Biochemist: What surface does this minibinder cover on its target, the DUF4440 domain-containing protein from Chloroflexota?

The target sequence is: MSEANKAVIHRWVKAINEGNADINEELFTPETDFHVPRGTASGREGRREWFLNRLTAFPDIHATIEEQIAAGNKVVSRITFRGTHNGPLGTISPTGKSVEWTIITIDQIENGRILERFGLPDRMNLYRQLGVVTDPTYR

The starting binder is: SEEEEEMIRLFREFLEAIKSRDPERAREMREKIASSKGYLADYAREQAPRLQKVIEILEEALKE

Predicted structure:
Amino acid sequence: MSEANKAVIHRWVKAINEGNADINEELFTPETDFHVPRGTASGREGRREWFLNRLTAFPDIHATIEEQIAAGNKVVSRITFRGTHNGPLGTISPTGKSVEWTIITIDQIENGRILERFGLPDRMNLYRQLGVVTDPTYR
Amino acid sequence: SEEEEEMIRLFREFLEAIKSRDPERAREMREKIASSKGYLADYAREQAPRLQKVIEILEEALKE
Repeated sequence: MSEANKAVIHRWVKAINEGNADINEELFTPETDFHVPRGTASGREGRREWFLNRLTAFPDIHATIEEQIAAGNKVVSRITFRGTHNGPLGTISPTGKSVEWTIITIDQIENGRILERFGLPDRMNLYRQLGVVTDPTYR
Repeated sequence: SEEEEEMIRLFREFLEAIKSRDPERAREMREKIASSKGYLADYAREQAPRLQKVIEILEEALKE
């Protein structure tokens, strides 16, 4: 159970590293709750948009799972992302900076699919590396 | 800013506590994050429950 649940996150990370946005159809559902701001697309459609935005911003993006903790149907993953900011990141124009930041994901998994995800990005550190100051409540 | 540097430091220390499987220290870091003042207070208040979820999952895993 916990091994299979951890593997779901490995498949997601592998797809990031391969630029394969189609994985979101396999791992998420239309009802998956990502706890995103009102008016932002949610479920697997919203996750696909997030995925593509990150590939646009960091065409050379690479993610490494550093550790995972599993209990019941939940998995915590500590993931290190690296990339060069060579495309638009939302309203932030490309800075050309190479960056490395951590995201902790907290995933509730049932039948090999992620039904709920909370994210904990090291956003302040990411923005410091990019040389930008942004509204920290914008995620 | 000074608040941003402190937040970066506290989050890093939270990560180290998780890596070390030390939920008591992770709680200490969560409490310091949640007590943040100034323009980061709302961000910190939003993140604190998620930090708590990580701690609880770690504690459950450690009981096994």

Structural biologist: It lies across several largely hydrophobic strands and reaches a neighbouring helix, mainly using its own first and third helices. All structures and outcomes here come from computation, not from an assay. Mutations are always in the binder, which has 64 residues, so any higher number belongs to the target. Each mutant is compared with the template, the best design so far.

Biochemist: Binder Glu5, in the first helix, forms a salt bridge with target Arg128, and Glu60, in the third, rests on Ala71. Is p.Glu5Arg/p.Glu60Asp predicted to strengthen or weaken binding?

Structural biologist: Predicted to weaken it. Arg5 has no steady partner, Asp60 only grazes Ala71, and other first-helix contacts slip. Facing Arg128 with a positive charge is a plausible cause, though the mutations aren't separated.

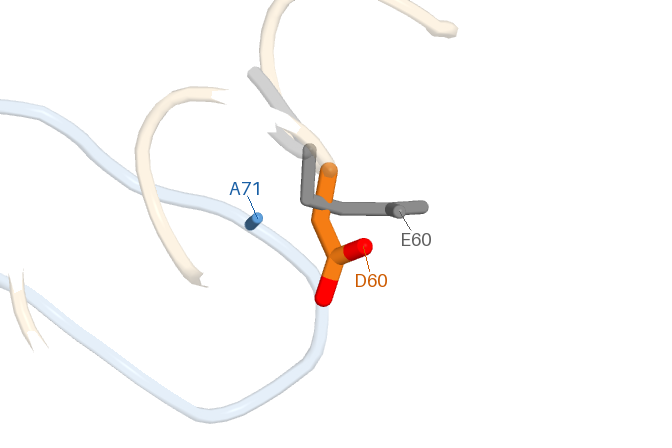
Binder p.Glu60Asp beside target Ala71, with the old side chain gray, the new one orange and the target blue. The close-ups each come from a single predicted structure, whose polar contacts are dashed; some don't hold up in repeat predictions, and the text doesn't count them.

Biochemist: In the third helix, Lys53 lies against target Phe118 and Glu60 against Ala71. Should p.Lys53Met/p.Glu60Tyr be considered a downgrade?

Structural biologist: No, essentially a lateral move in the prediction, so the template stays. Met53 keeps Phe118 and adds Ile106, while Tyr60 still covers Ala71. Lysine's hydrocarbon stem may already supply enough packing.

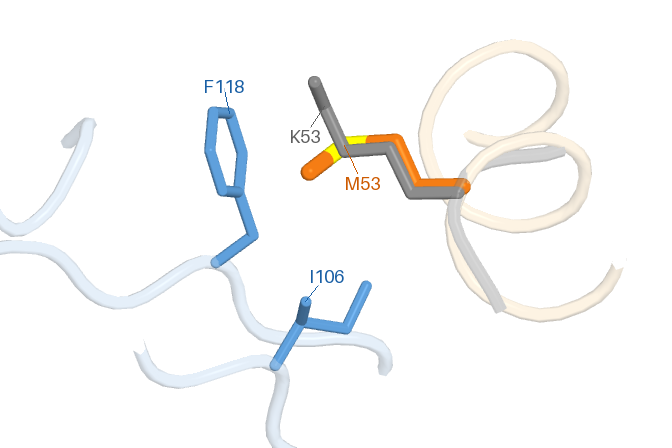
Binder p.Lys53Met with target Ile106 and Phe118.

Biochemist: Ile8, in the first helix, nestles against target Met124, Asn125 and Arg128; Tyr43, in the third, meets Pro136. With p.Ile8Val/p.Tyr43Val, does the binder hold on any differently?

Structural biologist: Yes, it is predicted to lose some hold. Val8 keeps only Met124, and Val43 makes no lasting contact. Valine is probably too short at one or both sites.

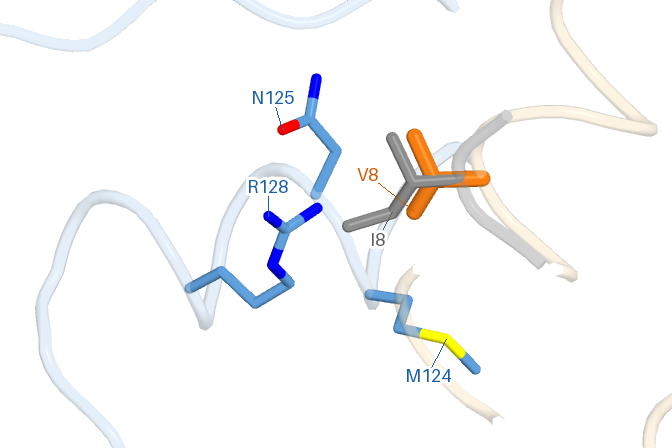
Binder p.Ile8Val with target Met124, Asn125 and Arg128.

Biochemist: Phe11, in the first helix, touches target Asp122, and Ile57, in the third, touches Lys74 and Val76. With p.Phe11Lys/p.Ile57Tyr, is binding tightened or loosened?

Structural biologist: Greatly loosened, by the look of the prediction. Lys11 hydrogen-bonds to the Pro121 backbone and Tyr57 adds Ile106, but binder Leu15, Gln47 and Arg50 each lose packing. A charge replacing a ring near hydrophobic surface may be costly, or Tyr57 may be too bulky.

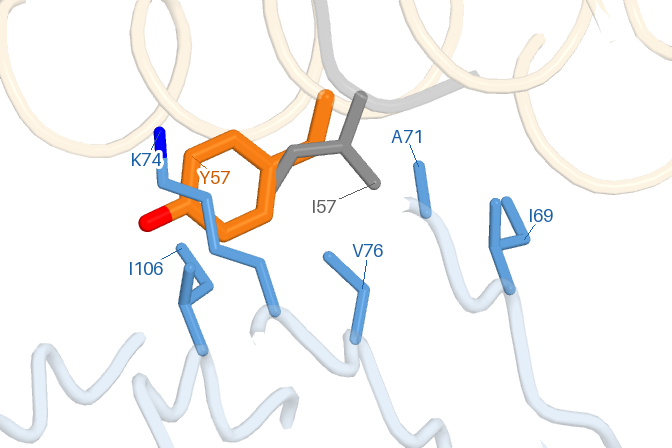
Binder p.Ile57Tyr with target Lys74, Val76 and Ile106.

Biochemist: Along the third helix, Glu46 brushes target Thr137 and Arg139, while Leu51 sits on Leu120. Is p.Glu46Asp/p.Leu51Met harmful or helpful?

Structural biologist: Helpful, according to the prediction, and both mutations enter the template. Asp46 has no steady contact, Met51 stays on Leu120, and binder Tyr43 gains Arg123. Flexible methionine might let the helix settle better, but either mutation could be responsible.

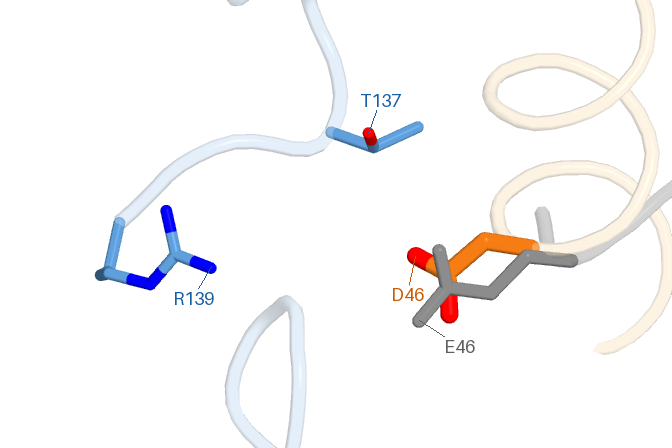
Binder p.Glu46Asp with target Thr137 and Arg139.

Biochemist: Ile8 still meets target Met124, Asn125 and Arg128, and Glu60 meets Ala71. Is p.Ile8Tyr/p.Glu60Leu expected to strengthen or weaken binding?

Structural biologist: Neither; predicted binding stays about the same. Tyr8 keeps those partners, Leu60 skims Ala71, and binder Arg12 gains a salt bridge to Asp122. Position 8 seems to accept a larger side chain that still spans this patch.

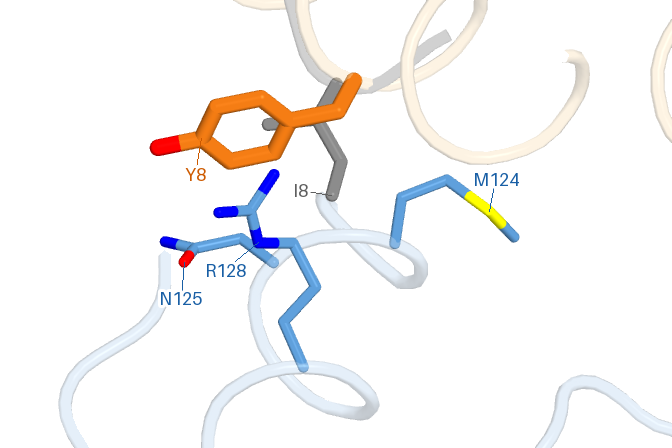
Binder p.Ile8Tyr with target Met124, Asn125 and Arg128.

Biochemist: At opposite ends of the third helix, Leu40 contacts target Pro136 and Glu60 contacts Ala71. Would p.Leu40Ile/p.Glu60Gly be a step down from the template?

Structural biologist: No, it is modelled as a sideways step. Ile40 has no stable partner and Gly60 hardly reaches Ala71, suggesting that neither original contact contributes much.

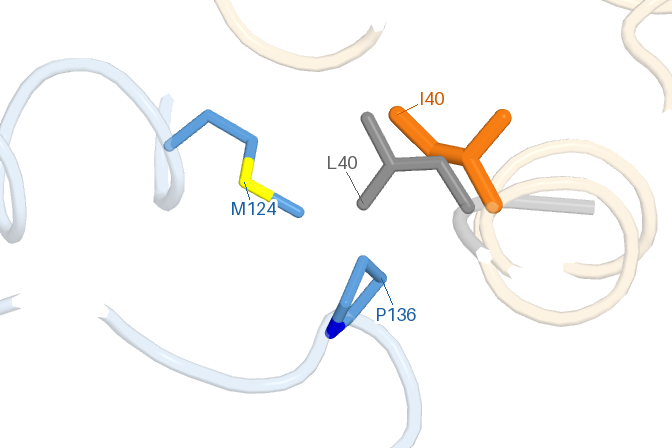
Binder p.Leu40Ile with target Met124 and Pro136.

Biochemist: Ile18, in the first helix, grazes target Glu67 and Ile69, and Gln47, in the third, leans on Leu120. If we swap in p.Ile18Lys/p.Gln47Tyr, does the hold change?

Structural biologist: Yes, the predicted hold is far weaker. The binder cannot be placed reliably, so there are no contacts to explain it. Lysine might disturb hydrophobic packing, or a rigid tyrosine might crowd the surface around Leu120.

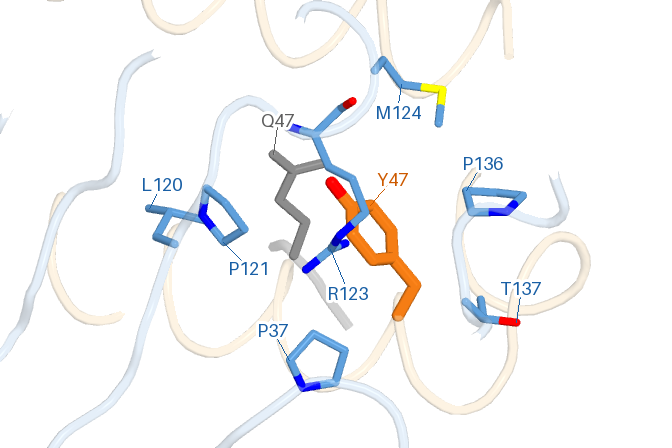
Binder p.Gln47Tyr laid onto the earlier design's pose, near target Leu120, Pro121, Arg123 and Met124.

Biochemist: Glu3, early in the first helix, has no steady target contact, and Ala61, late in the third, skims Ile69, Ala70 and Ala71. Does p.Glu3Pro/p.Ala61Ser tighten or loosen binding?

Structural biologist: It tightens predicted binding, and both mutations join the template. Contacts at the mutated sites are unchanged, but binder Tyr43 and Gln47 gain hydrogen bonds to the backbones of Met124 and Pro121, respectively. Proline can suit a helix's first turn, so the effect may be indirect; the local contacts don't explain it.

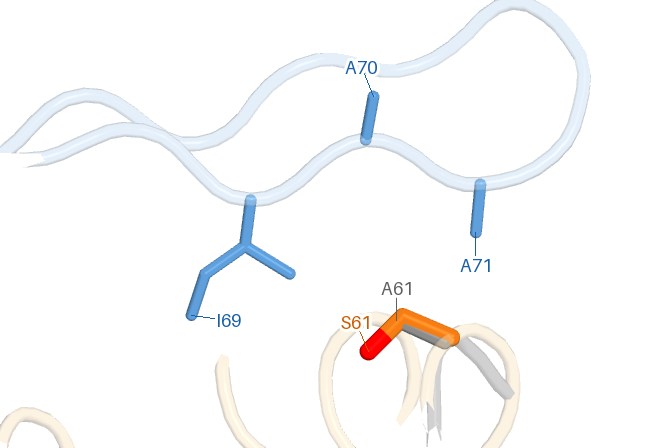
Binder p.Ala61Ser with target Ile69, Ala70 and Ala71.

Biochemist: Phe14, in the first helix, lightly touches target Ile104 and Leu120, and Met51 rests on Leu120. Does p.Phe14Gln/p.Met51Ser harm or help?

Structural biologist: It is predicted to do great harm, leaving no trustworthy arrangement of the complex. Both mutations put polar groups by a hydrophobic patch, which may undermine the interface or the binder's own core.

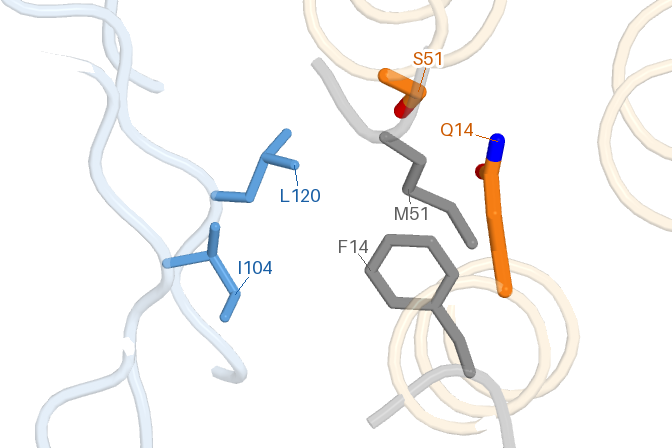
Binder p.Phe14Gln/p.Met51Ser with target Ile104 and Leu120.

Biochemist: Phe11 now contacts target Leu120 and Asp122. Arg50, in the third helix, hydrogen-bonds to the backbones of target His35 and Gly119 and lies against His35, Phe118 and Leu120. Is p.Phe11Tyr/p.Arg50Ile predicted to strengthen or weaken binding?

Structural biologist: Neither; the prediction hardly moves. Tyr11 adds Thr102, Pro121 and a hydrogen bond to the Leu120 backbone. Ile50 meets target Val36, Pro37, Phe118 and Leu120, but the backbone bonds from binder positions 43, 47 and 50 disappear. New packing may offset the lost bonds.

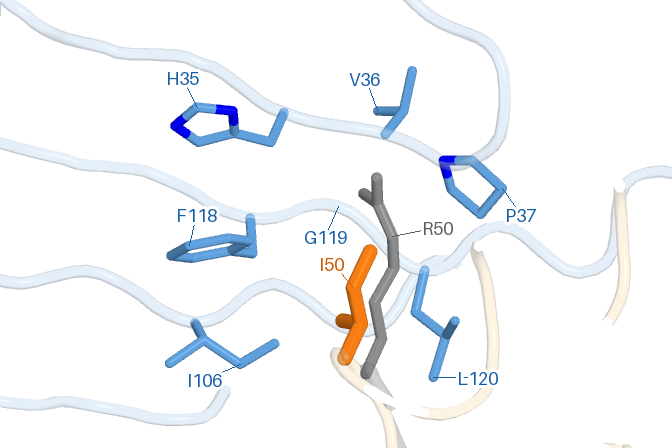
Binder p.Arg50Ile with target His35, Val36, Pro37, Phe118, Gly119 and Leu120.

Biochemist: Gln47 touches target Leu120 and bonds to the Pro121 backbone, while Glu60 sits on Ala71. Should we count p.Gln47Met/p.Glu60Lys as a downgrade?

Structural biologist: No, it computes as roughly level. Met47 retains Leu120 without the hydrogen bond, and Lys60 retains Ala71. A flexible side chain of similar length may be enough at 47.

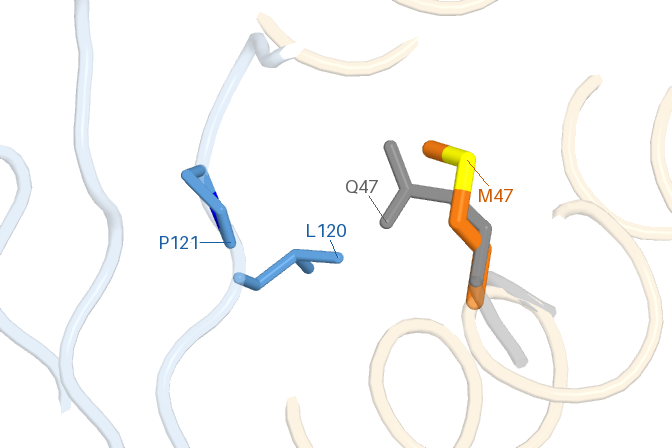
Binder p.Gln47Met with target Leu120 and Pro121.

Biochemist: Phe11 lies against target Leu120 and Asp122, whereas Glu31, in the second helix, has no regular target partner. Does p.Phe11Tyr/p.Glu31Asn hold on any differently?

Structural biologist: Not really; the modelled hold is as before. Tyr11 again adds Thr102, Pro121 and the Leu120 backbone bond, while binder Tyr43 loses its bond to Met124. The ring probably matters more than the hydroxyl.

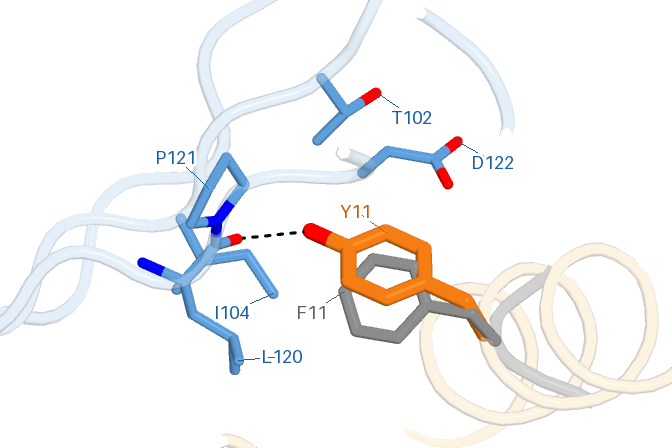
Binder p.Phe11Tyr with target Thr102, Leu120, Pro121 and Asp122.

Biochemist: Ile33, also in the second helix, makes no consistent target contact, and Glu60 touches Ala71. With p.Ile33Val/p.Glu60Lys, is binding tighter or looser?

Structural biologist: Seemingly neither, as predicted here. Val33 stays off the interface and Lys60 keeps Ala71, so the charge at 60 appears unimportant.

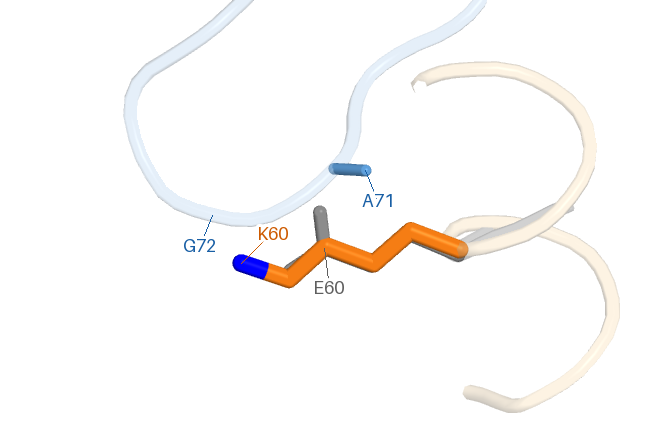
Binder p.Glu60Lys with target Ala71 and Gly72.

Biochemist: Asp42, early in the third helix, lacks a steady partner, while Arg50 engages target His35, Phe118, Gly119 and Leu120. Is p.Asp42Pro/p.Arg50Ile harmful or helpful?

Structural biologist: Neither, going by the prediction. Pro42 brushes target Arg38, and Ile50 again trades backbone bonds for contact with target Val36 and Pro37. Binder Tyr43 and Gln47 lose their backbone bonds, while binder Glu4 gains one to Thr134. These exchanges seem to balance.

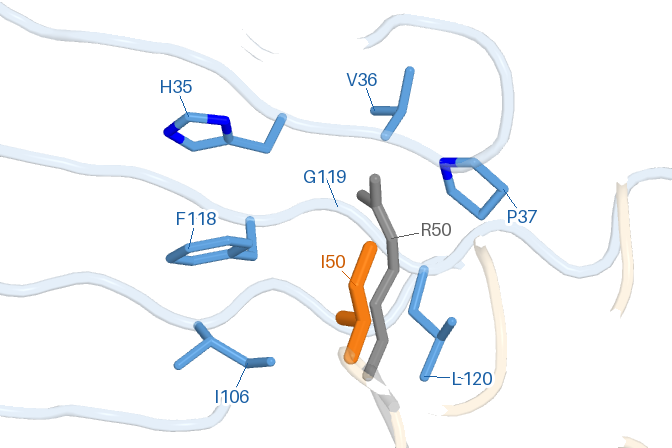
Binder p.Arg50Ile among target His35, Val36, Pro37, Phe118 and Leu120.

Biochemist: Tyr39, in a binder loop, rests on target Thr134, and Leu58, in the third helix, just reaches Ile69. Should p.Tyr39Glu/p.Leu58Ile strengthen or weaken binding?

Structural biologist: Neither; expected binding is much the same. Glu39 only grazes Pro136, while Ile58 sits more fully on Ile69. The loop contact may be dispensable, or the gain at 58 may compensate.

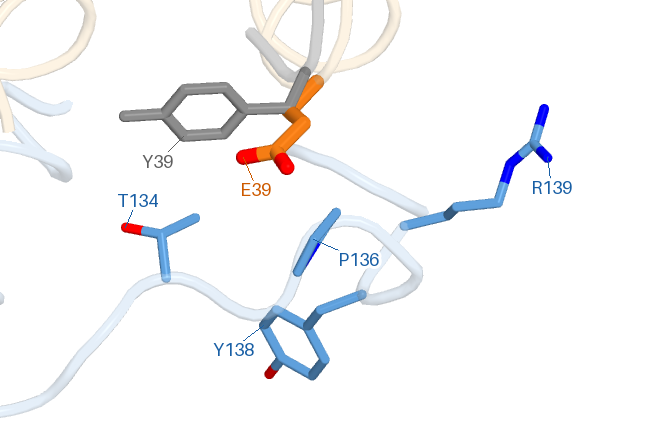
Binder p.Tyr39Glu with target Thr134 and Pro136.

Biochemist: Ile18 skims target Glu67 and Ile69, and Leu40 now skims Met124 and Thr134. Is p.Ile18Phe/p.Leu40Ile a downgrade?

Structural biologist: No, a lateral move in predicted binding. Phe18 spreads over Glu67, Ile69, Val76 and Arg78, and Ile40 settles on Met124. Extra contact brings no clear benefit, and the contacts don't reveal why.

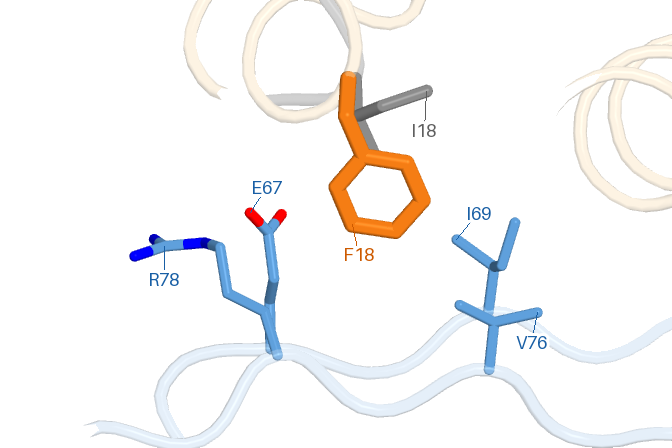
Binder p.Ile18Phe with target Glu67, Ile69, Val76 and Arg78.

Biochemist: Arg21, in a binder loop, forms a salt bridge with target Glu67 and touches Ile69. Val54, in the third helix, fits against Val76 and Ile106. Does swapping in p.Arg21Ala/p.Val54Ala alter the hold?

Structural biologist: Yes, the binder is predicted to lose much of it. Ala21 has no lasting contact, and Ala54 keeps only Ile106. The missing salt bridge, the thinner hydrophobic packing or both are likely responsible.

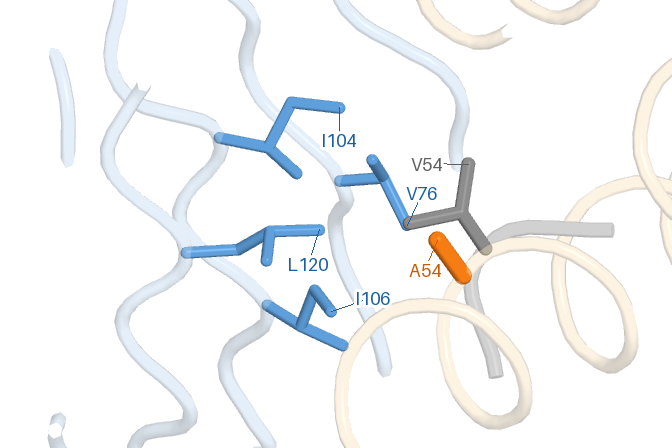
Binder p.Val54Ala with target Val76, Ile104, Ile106 and Leu120.

Biochemist: Phe11 meets target Leu120 and Asp122, and binder Asp46 now rests on target Pro37. With p.Phe11Leu/p.Asp46Ser, is binding tightened or loosened?

Structural biologist: Sharply loosened, in the prediction. Neither new residue keeps a steady contact, binder Tyr43 loses Arg123, and the Tyr43 and Gln47 backbone bonds vanish. Alongside the lysine and tyrosine mutants, this suggests that position 11 needs an aromatic ring, although Ser46 may contribute.

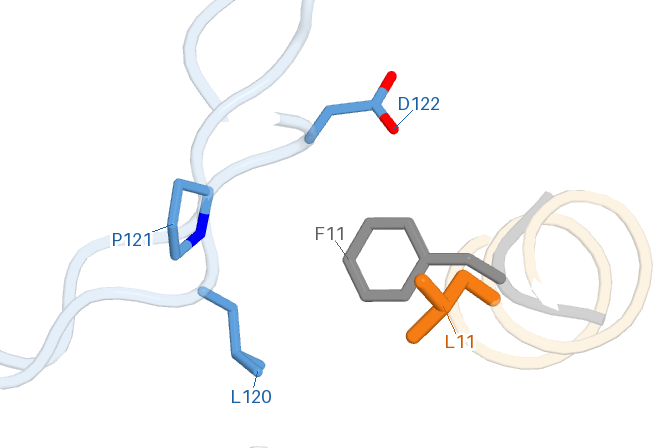
Binder p.Phe11Leu with target Leu120, Pro121 and Asp122.

Biochemist: Which design comes out best overall?

Structural biologist: The one carrying p.Glu3Pro/p.Glu46Asp/p.Leu51Met/p.Ala61Ser. It is predicted to bind far better than the start, with a confidently modelled interface.

Its sequence is: SEPEEEMIRLFREFLEAIKSRDPERAREMREKIASSKGYLADYARDQAPRMQKVIEILEESLKE

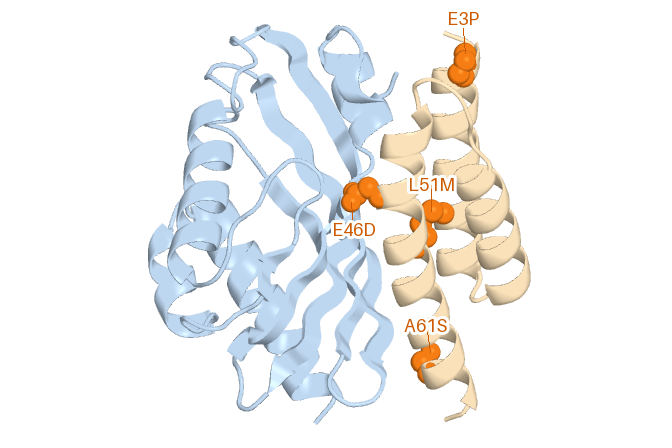
The whole final complex, with the target pale blue, the binder pale orange and side chains that differ from the start as orange spheres.

Biochemist: So what does this target want from a binder?

Structural biologist: The predictions favor hydrophobic cover over its strands, particularly around target Leu120. On the binder, that means an aromatic ring at 11, nonpolar residues such as Phe14 and Met51, and flexible glutamine or methionine at 47, with Val54 and Ile57 covering target Val76. Position 50 can offer either arginine's hydrogen bonds or isoleucine's packing.

Against the target's helix, they favor isoleucine or tyrosine at 8 and tyrosine at 43. At the edges, they favor complementary charges: binder Glu5 for target Arg128, and binder Arg21 for target Glu67. Pro3, Asp46 and Ser61 are worth keeping, while position 60 accepts varied chemistry.

They disfavor shrinking the main packing residues, putting lysine or small polar groups in hydrophobic positions, breaking those salt bridges, and possibly placing tyrosine at 47 or 57. Because the mutations come in pairs, each single-position preference remains an inference, and added contacts alone do not ensure better predicted binding.